The target was phage minor structural protein GP20 from Anaerocolumna, possibly a single domain of it.

Target sequence: MKKKQLLQLGLTEEISIKVLALYKEEQSVFIPKARFDEINQKKKELEWQVMHQKEQIDEMRGSNLICQKLKEEMLGLLWQAGQEKKKDEEKYRDVLLYSLLLERLSSYKYAELIFEKMDKQRLVLTPEGEVLGAEEEIERVRTAYQELFGLKNK

Starting minibinder sequence: STFAENARALGRFLRRHARNDEEYRLTRRFERAIRELDLAEFVFVILNLAFIYKKTLPVSEFQEFSDAATKLGRQLVQARRERDAAERQ

The two are predicted to dock like this:
């Protein structure tokens, strides 16, 4: 848009200058097409990444629900057996404690051996599903059996 | 299907999916737990495998494992009860 075009429409020079200033002000908020296309491409890429991450999260959520249901079923079977035999009742508590500590211990190559070295009588299960005394026992076992705390290969 | 058939089927599943020494050892422990009708050992093995498989298997295969383990676990409890009843004779 040129000043001459505005003068040809019958605007005064003063008004034409004001119109051009407003037009330039409005243009300064536009993003060049090349920069807009780049931003739009990045947006599409991010949308694809978000969609794939959401699919991964949904699959992980499904696997975690299956795992929780299986844990409940397995521990329920052992609970039932413990109602029939005292030996199995004692085993139920040990397996329950291990299942709750597995998240903490699973990164170590010898997770089961670490648990075996822990004094289960010093562990207290809360109603919230926490195992009180676990950090102290893990640290005691670490001090006595450093070799068990090697990490698994990725 | 019978206890023996389901135990063999789950055993084949475990052998097919074993990837490292830990998983091979868990498979052998599974086989021993079945032979001895050792419920606590069976549950311990299944829970360790479940924790591994929830991270490594597709959801559909993990569901297959979970269903097979649940069914076999119920049969194991029943097999133990039958053994215990026979021993009281």
């Amino acid at each position: 848009m040129k000043k001459k075009q505005l003068l040809q429409l019958g605007l005064t020079e003063e008004i034409s200058i004001k119109v051009l200033a407003l037009y330039k002000e409005e243009q300064s908020v536009f993003i060049p097409k090349a920069r807009f296309d780049e931003i739009n491409q990045k947006k599409k890429e991010l949308e694809w990444q978000v969609m794939h991450q959401k699919e991964q999260i949904d699959e992980m959520r499904g696997s975690n629900l299956i795992c929780q249901k299986l844990k409940e079923e397995m521990l329920g079977l052992l609970w039932q057996a413990g109602q029939e035999k005292k030996k199995d009742e004692e085993k139920y508590r040990d397996v329950l404690l291990y299942s709750l500590l597995l998240e903490r211990l699973s990164s170590y190559k010898y997770a089961e051996l670490i648990f075996e070295k822990m004094d289960k009588q010093r562990l207290v299960l809360t109603p919230e599903g926490e195992v009180l005394g676990a950090e102290e026992e893990i640290e005691r076992v670490r001090t006595a059996y450093q070799e068990l705390f090697g990490l698994k290969n990725k | 299907s019978t206890f023996a058939e389901n135990a063999r089927a789950l055993g084949r599943f475990l052998r097919r999916h074993a990837r490292n020494d830990e998983e091979y050892r868990l498979t052998r422990r599974f086989e021993r737990a079945i032979r001895e009708l050792d419920l606590a050992e069976f549950v311990f093995v299944i829970l360790n495998l479940a924790f591994i498989y929830k991270k490594t298997l597709p959801v559909s295969e993990f569901q297959e494992f979970s269903d097979a383990a649940t069914k076999l676990g119920r049969q194991l409890v029943q097999a133990r009860r039958e053994r215990d009843a026979a021993e009281r004779q």

All structures and binding effects described here were computed, not measured.

## Step 1: F44I and F62Y

Binder F44 lay against target Y98 and E112, and binder F62 against target S63, I66 and C67. With F44I and F62Y, predicted binding was about level with the starting design, which remained the running best. I44 touched target V95 instead, while Y62 kept the same neighbours, suggesting room for its hydroxyl.

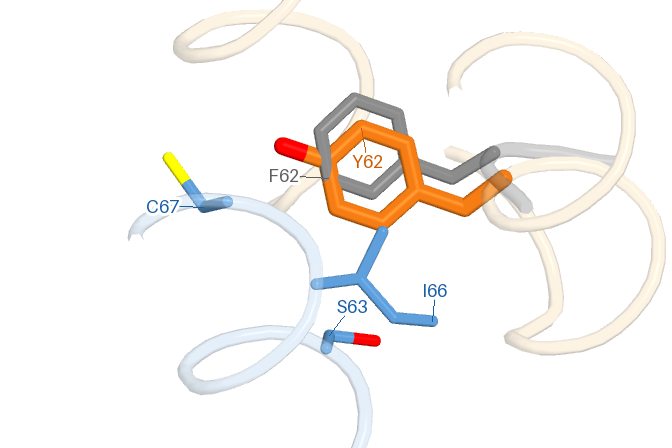
Binder swap F62Y beside target S63, I66 and C67, with the old side chain gray, the new one orange and target residues blue. Throughout, dashed lines are the polar contacts of just the one model drawn; the description keeps to bonds found in a majority of the models.

## Step 2: R29H and R81L

R29H and R81L replaced binder arginines that formed salt bridges with target E112 and E84, respectively. The computed binding verdict was steady, and neither swap was kept. H29 made no stable target contact and L81 only grazed E84, so both bridges seemed dispensable here.

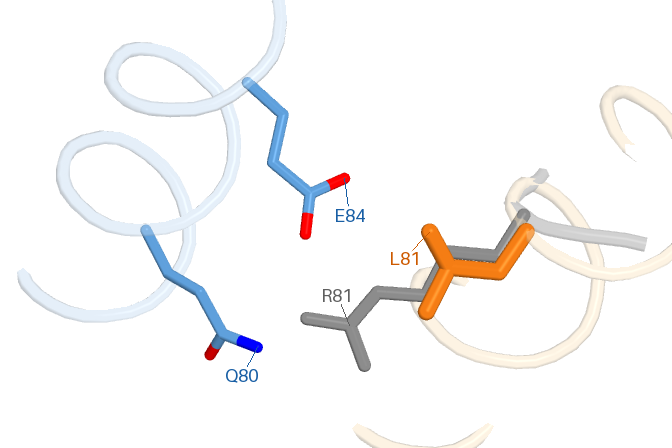
Binder swap R81L near target Q80 and E84.

## Step 3: L39F and V77F

Binder L39 touched target L78, and binder V77 touched target L77. In the presence of L39F and V77F, predicted binding appeared enhanced, and this design became the running best. F39 spanned target L77 and L78, while F77 covered target L77, Q80 and A81. The larger rings probably buried more of this mostly nonpolar patch, although their separate shares were unknown.

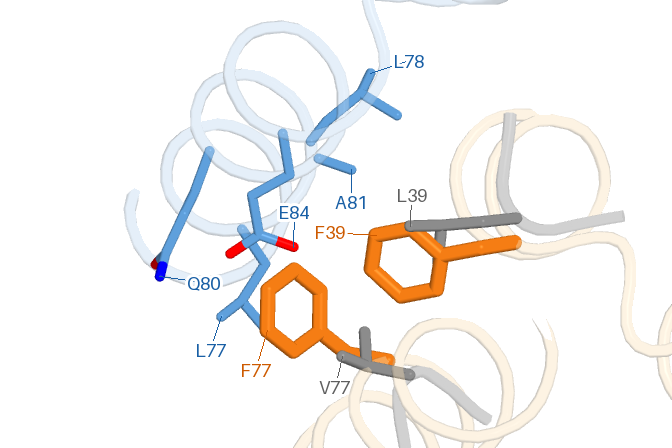
Binder swaps L39F and V77F with target L77, L78, Q80, A81 and E84.

## Step 4: L47I and N48D

In the binder's third helix, L47 rested on target K71, M74 and L75, and N48 brushed target Y98 and L102. L47I with N48D took predicted binding down, and the pair was dropped. I47 contacted target K71 and S99, and D48 hydrogen-bonded to Y98. The branched isoleucine may have fitted poorly, or the new charge may have been costly to bury.

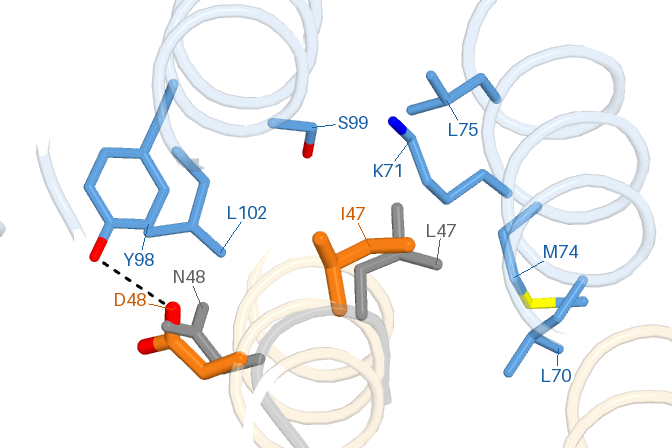
Binder swaps L47I and N48D among target K71, M74, L75, Y98 and S99.

## Step 5: K54R

Binder K54 hydrogen-bonded to target N64, leaned on C67 and formed a salt bridge with E103. The modelled verdict for K54R was little change, so lysine stayed. Arginine reproduced all these interactions, suggesting that either long, positive side chain could serve.

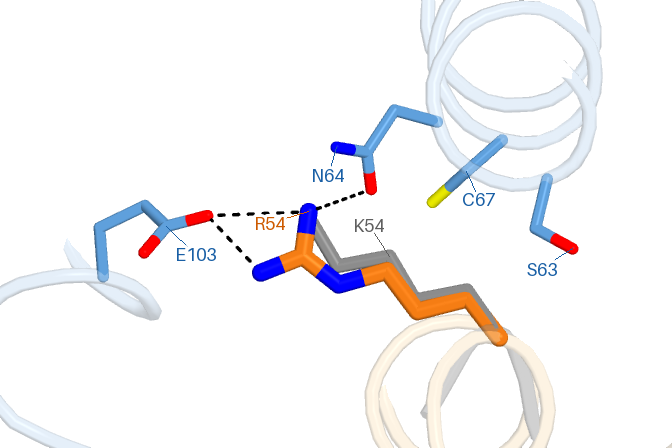
Binder swap K54R with target S63, N64, C67 and E103.

## Step 6: D38T and F44Y

Binder D38, in a loop, paired with target K91, while binder F44 touched target V95, Y98 and E112. With D38T and F44Y, predicted binding appeared diminished, and both were discarded. Neither new residue held a stable target contact, and the salt bridges from binder E22 to target K152 and binder R29 to target E112 disappeared. The lost charge or the added hydroxyl may have unsettled this side of the interface.

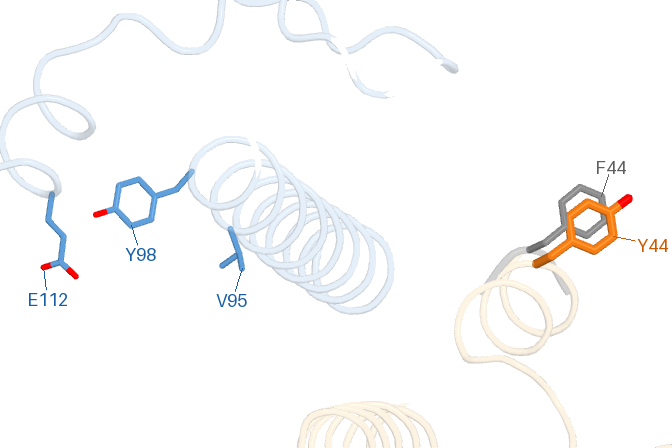
Binder swap F44Y near target V95, Y98 and E112.

## Step 7: A50V and Q63N

Binder A50 barely reached target C67 and L70, and binder Q63 lay against target I66. A50V with Q63N lowered predicted binding, leaving the running best unchanged. V50 pressed against C67 and L70, and N63 still met I66, but binder L47 lost target M74 and L75, and binder F65 lost L70. The extra bulk at position 50 may have displaced nearby packing.

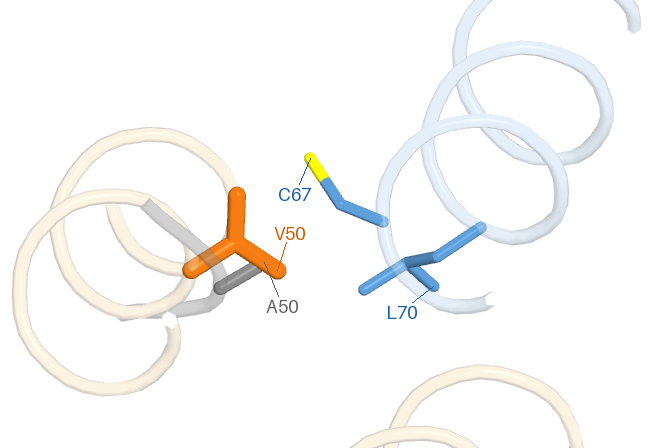
Binder swap A50V beside target C67 and L70.

## Step 8: L47S

L47S removed the binder leucine that contacted target K71, M74 and L75. Computed binding improved, and the variant became the running best. S47 hydrogen-bonded to target S99, and binder N48 gained a hydrogen bond and packing with target Y98. A small polar residue apparently suited this site better than leucine or isoleucine, perhaps by letting its neighbour settle against the target.

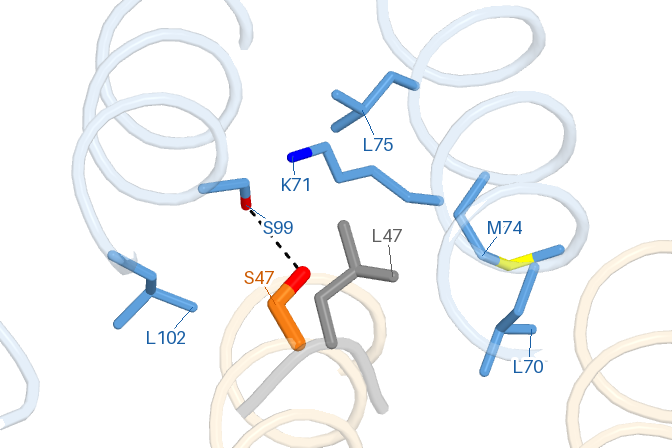
Binder swap L47S among target K71, M74, L75 and S99.

## Step 9: A69E

Binder A69, in the fourth helix, sat at the edge of contact with target L70 and M74. In the presence of A69E, predicted binding appeared greatly diminished, and the swap was rejected. The variant could not be placed on the target with confidence, so its contacts were unknown. A longer, charged side chain was plausibly hard to accommodate beside these hydrophobic residues.

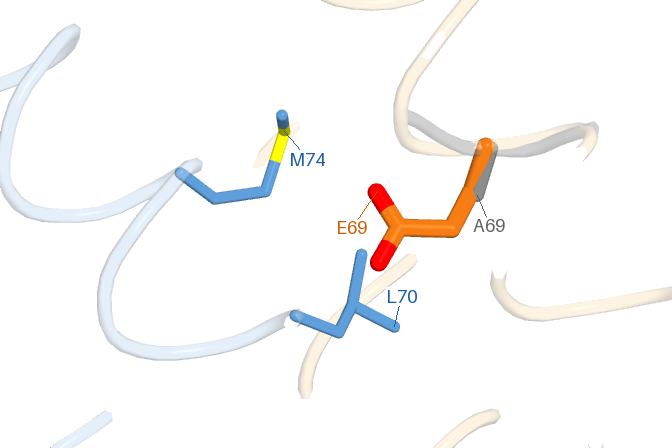
Binder swap A69E laid onto the earlier design's pose, beside target L70 and M74.

## Step 10: R29N and Q63I

Binder R29 formed a salt bridge with target E112, and binder Q63 touched target I66. R29N with Q63I sent predicted binding sharply down, and neither was retained. I63 still met I66, but N29 had no stable target contact, and the bridge from binder E22 to target K152 was lost. Since R29 had been replaced without evident cost in step 2, its lost bridge did not readily explain the drop.

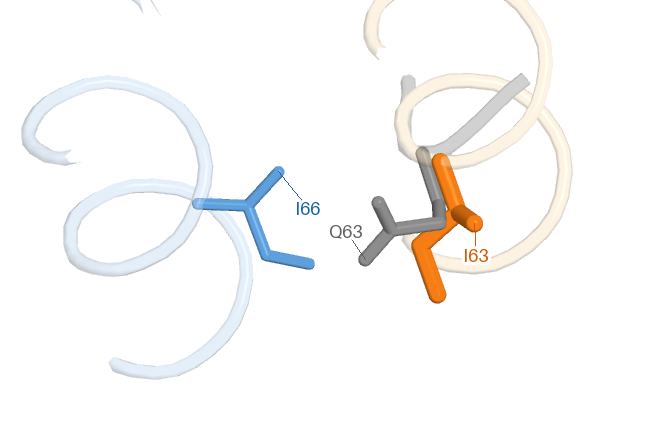
Binder swap Q63I beside target I66.

## Step 11: F51K and S66R

Binder F51 covered target L102, E103 and S106, while binder S66 skimmed target I66 and L70. The computed verdict for F51K with S66R was far worse binding, and the running best stood. K51 kept those neighbours and added a salt bridge to E103, while R66 lay against I66 and L70. Losing the ring and placing charges beside hydrophobic residues probably outweighed the new bridge.

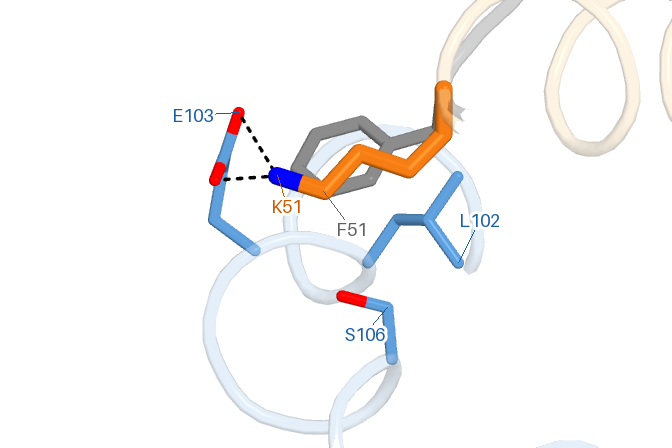
Binder swap F51K with target L102, E103 and S106.

## Step 12: E87Y

Binder E87, near the C-terminus, made only marginal contact with target K85. With E87Y, predicted binding appeared weaker, so glutamate stayed. Y87 found no lasting partner on the target. A loose attraction to the lysine may have been lost, but the contacts gave no clear explanation.

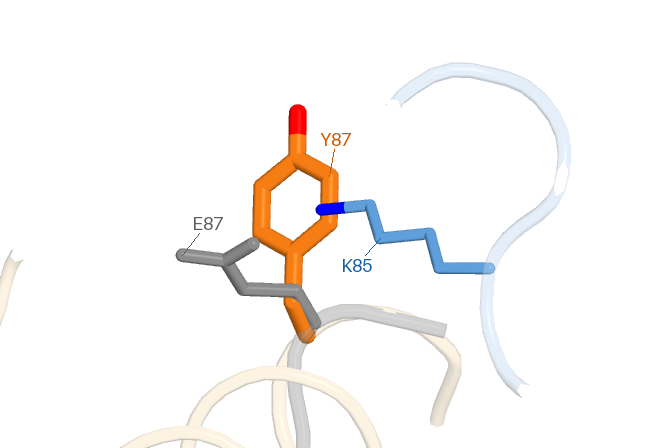
Binder swap E87Y near target K85.

## Step 13: V43L and Q63K

Binder V43 nestled against target M74, L78 and V95, and binder Q63 against target I66. V43L with Q63K reduced predicted binding, and the pair was set aside. K63 still touched I66, but L43 no longer reached V95. Binder I46 also lost target L70, and binder K54 lost its hydrogen bond to target N64. Leucine's shape may have shifted the helix, although Q63K could also have contributed.

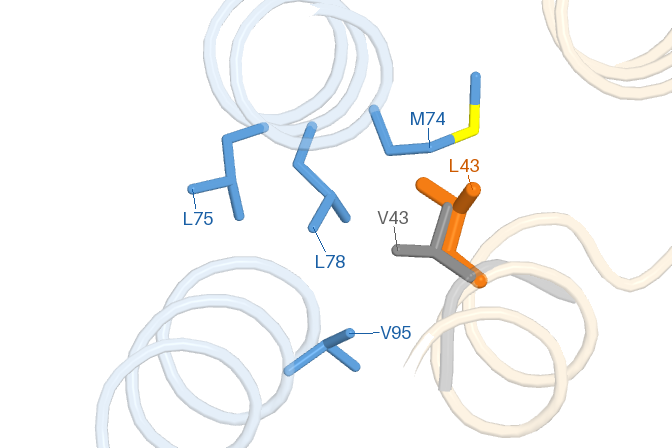
Binder swap V43L among target M74, L75, L78 and V95.

## Step 14: F44L and F51Y

Binder F44 contacted target Y98 and E112, and binder F51 contacted target L102, E103 and S106. With F44L and F51Y, the modelled binding verdict improved, giving a new running best. L44 added target V95, while Y51 added target C67 and hydrogen bonds to target K71 and E103. Binder N48 gained a hydrogen bond to E112, although binder D38 lost its bridge to target K91. Tyrosine probably preserved the ring's packing while engaging polar neighbours, but neither swap was tested alone.

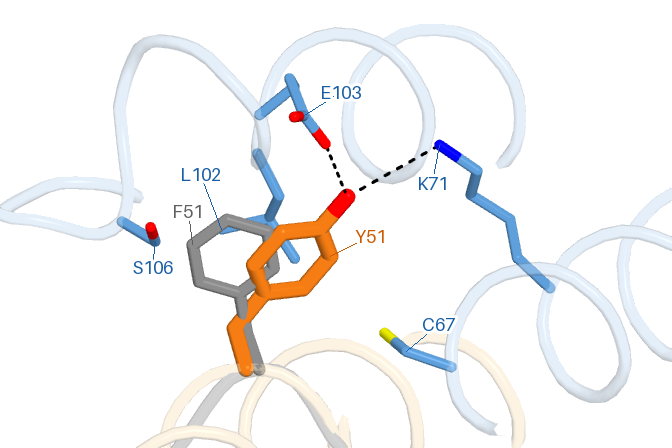
Binder swap F51Y with target C67, K71, L102, E103 and S106.

## Step 15: R74K and R88S

Binder R74 formed a salt bridge with target E73, and binder R88 barely met target E84. In the presence of R74K and R88S, predicted binding appeared essentially unaffected, and neither was adopted. K74 preserved the bridge, while S88 had no stable target contact. Retaining the charge at position 74 seemed sufficient.

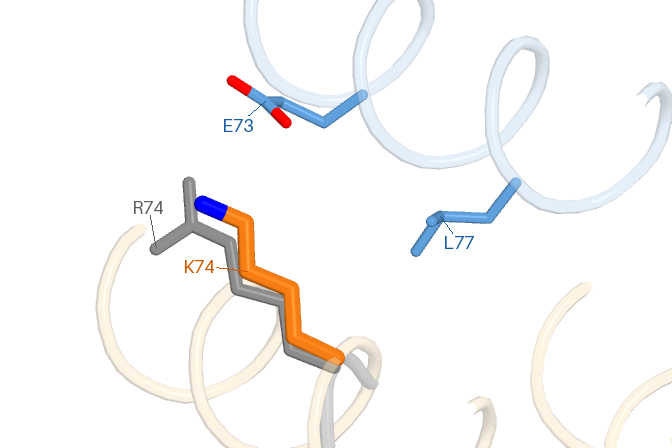
Binder swap R74K near target E73 and L77.

## Step 16: F77Y

Binder F77 lay across target L77, Q80 and A81. F77Y brought predicted binding down, so phenylalanine was retained. Y77 kept those contacts and hydrogen-bonded to target E84, but binder R80 lost target A81, and binder V59 lost its backbone hydrogen bond to target E59. The hydroxyl may have nudged the helix out of position, costing more than its bond returned.

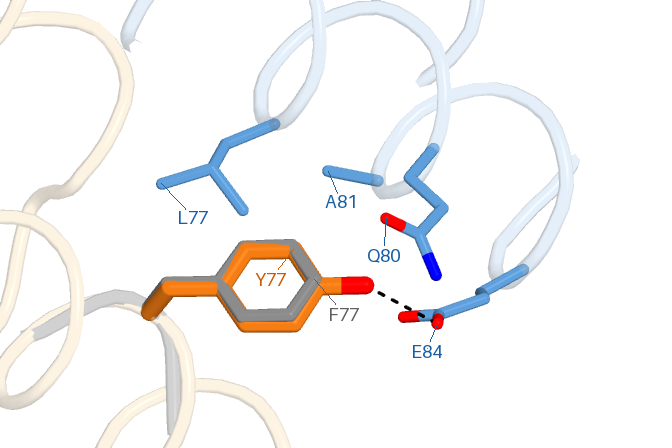
Binder swap F77Y with target L77, Q80, A81 and E84.

## Step 17: Y51R and F62Y

Binder Y51 touched target C67, L102, E103 and S106 and hydrogen-bonded to K71 and E103, while binder F62 touched target S63, I66 and C67. With Y51R and F62Y, computed binding worsened greatly, and both were rejected. Y62 kept its contacts, but R51 retained only L102 and S106, and binder N48 lost target Y98. Because F62Y had appeared tolerated in step 1, losing the ring at position 51 was the likelier cause, consistent with step 11.

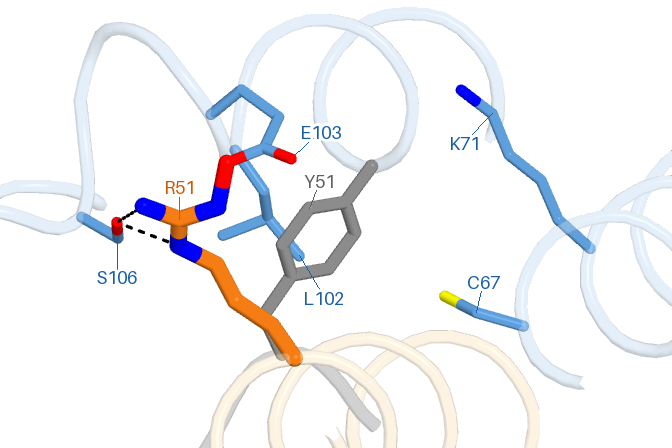
Binder swap Y51R with target C67, K71, L102, E103 and S106.

## Final design and target preferences

The overall best design came from step 14 and carried L39F, F44L, L47S, F51Y and V77F. It was predicted to bind far better than the starting design, with a confidently modelled interface.

Final minibinder sequence: STFAENARALGRFLRRHARNDEEYRLTRRFERAIRELDFAEFVLVISNLAYIYKKTLPVSEFQEFSDAATKLGRQLFQARRERDAAERQ

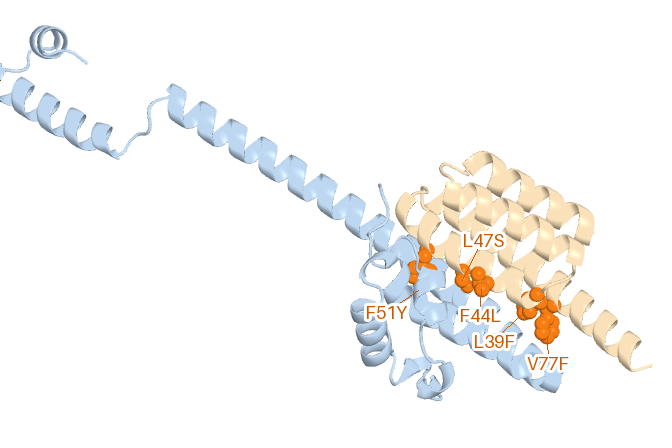
The final complex, with the target pale blue, the binder pale orange and side chains that differ from the start as orange spheres.

The predictions favored hydrophobic coverage by the binder's third and fourth helices. Phenylalanines at binder positions 39 and 77 covered the patch around target L77 and L78, while binder V43 and L44 met target V95. Binder I46, F62 and F65 covered target I66, C67 and L70 between them.

Polar groups were favored at particular sites: serine at binder position 47 for target S99, asparagine at 48 for target Y98 and E112, and tyrosine at 51, whose ring met target L102 and which hydrogen-bonded to target K71 and E103. Either lysine or arginine served at binder positions 54 and 74.

The predictions argued against glutamate at binder position 69 and tyrosine at 77 or 87. Less certainly, because the swaps came in pairs, they disfavored positive residues at 51 or 66, larger side chains at 43 or 50, tyrosine at 44 and replacement of Q63. An added hydrogen bond or salt bridge did not by itself improve predicted binding, and seemed to help only where the surrounding fit was preserved.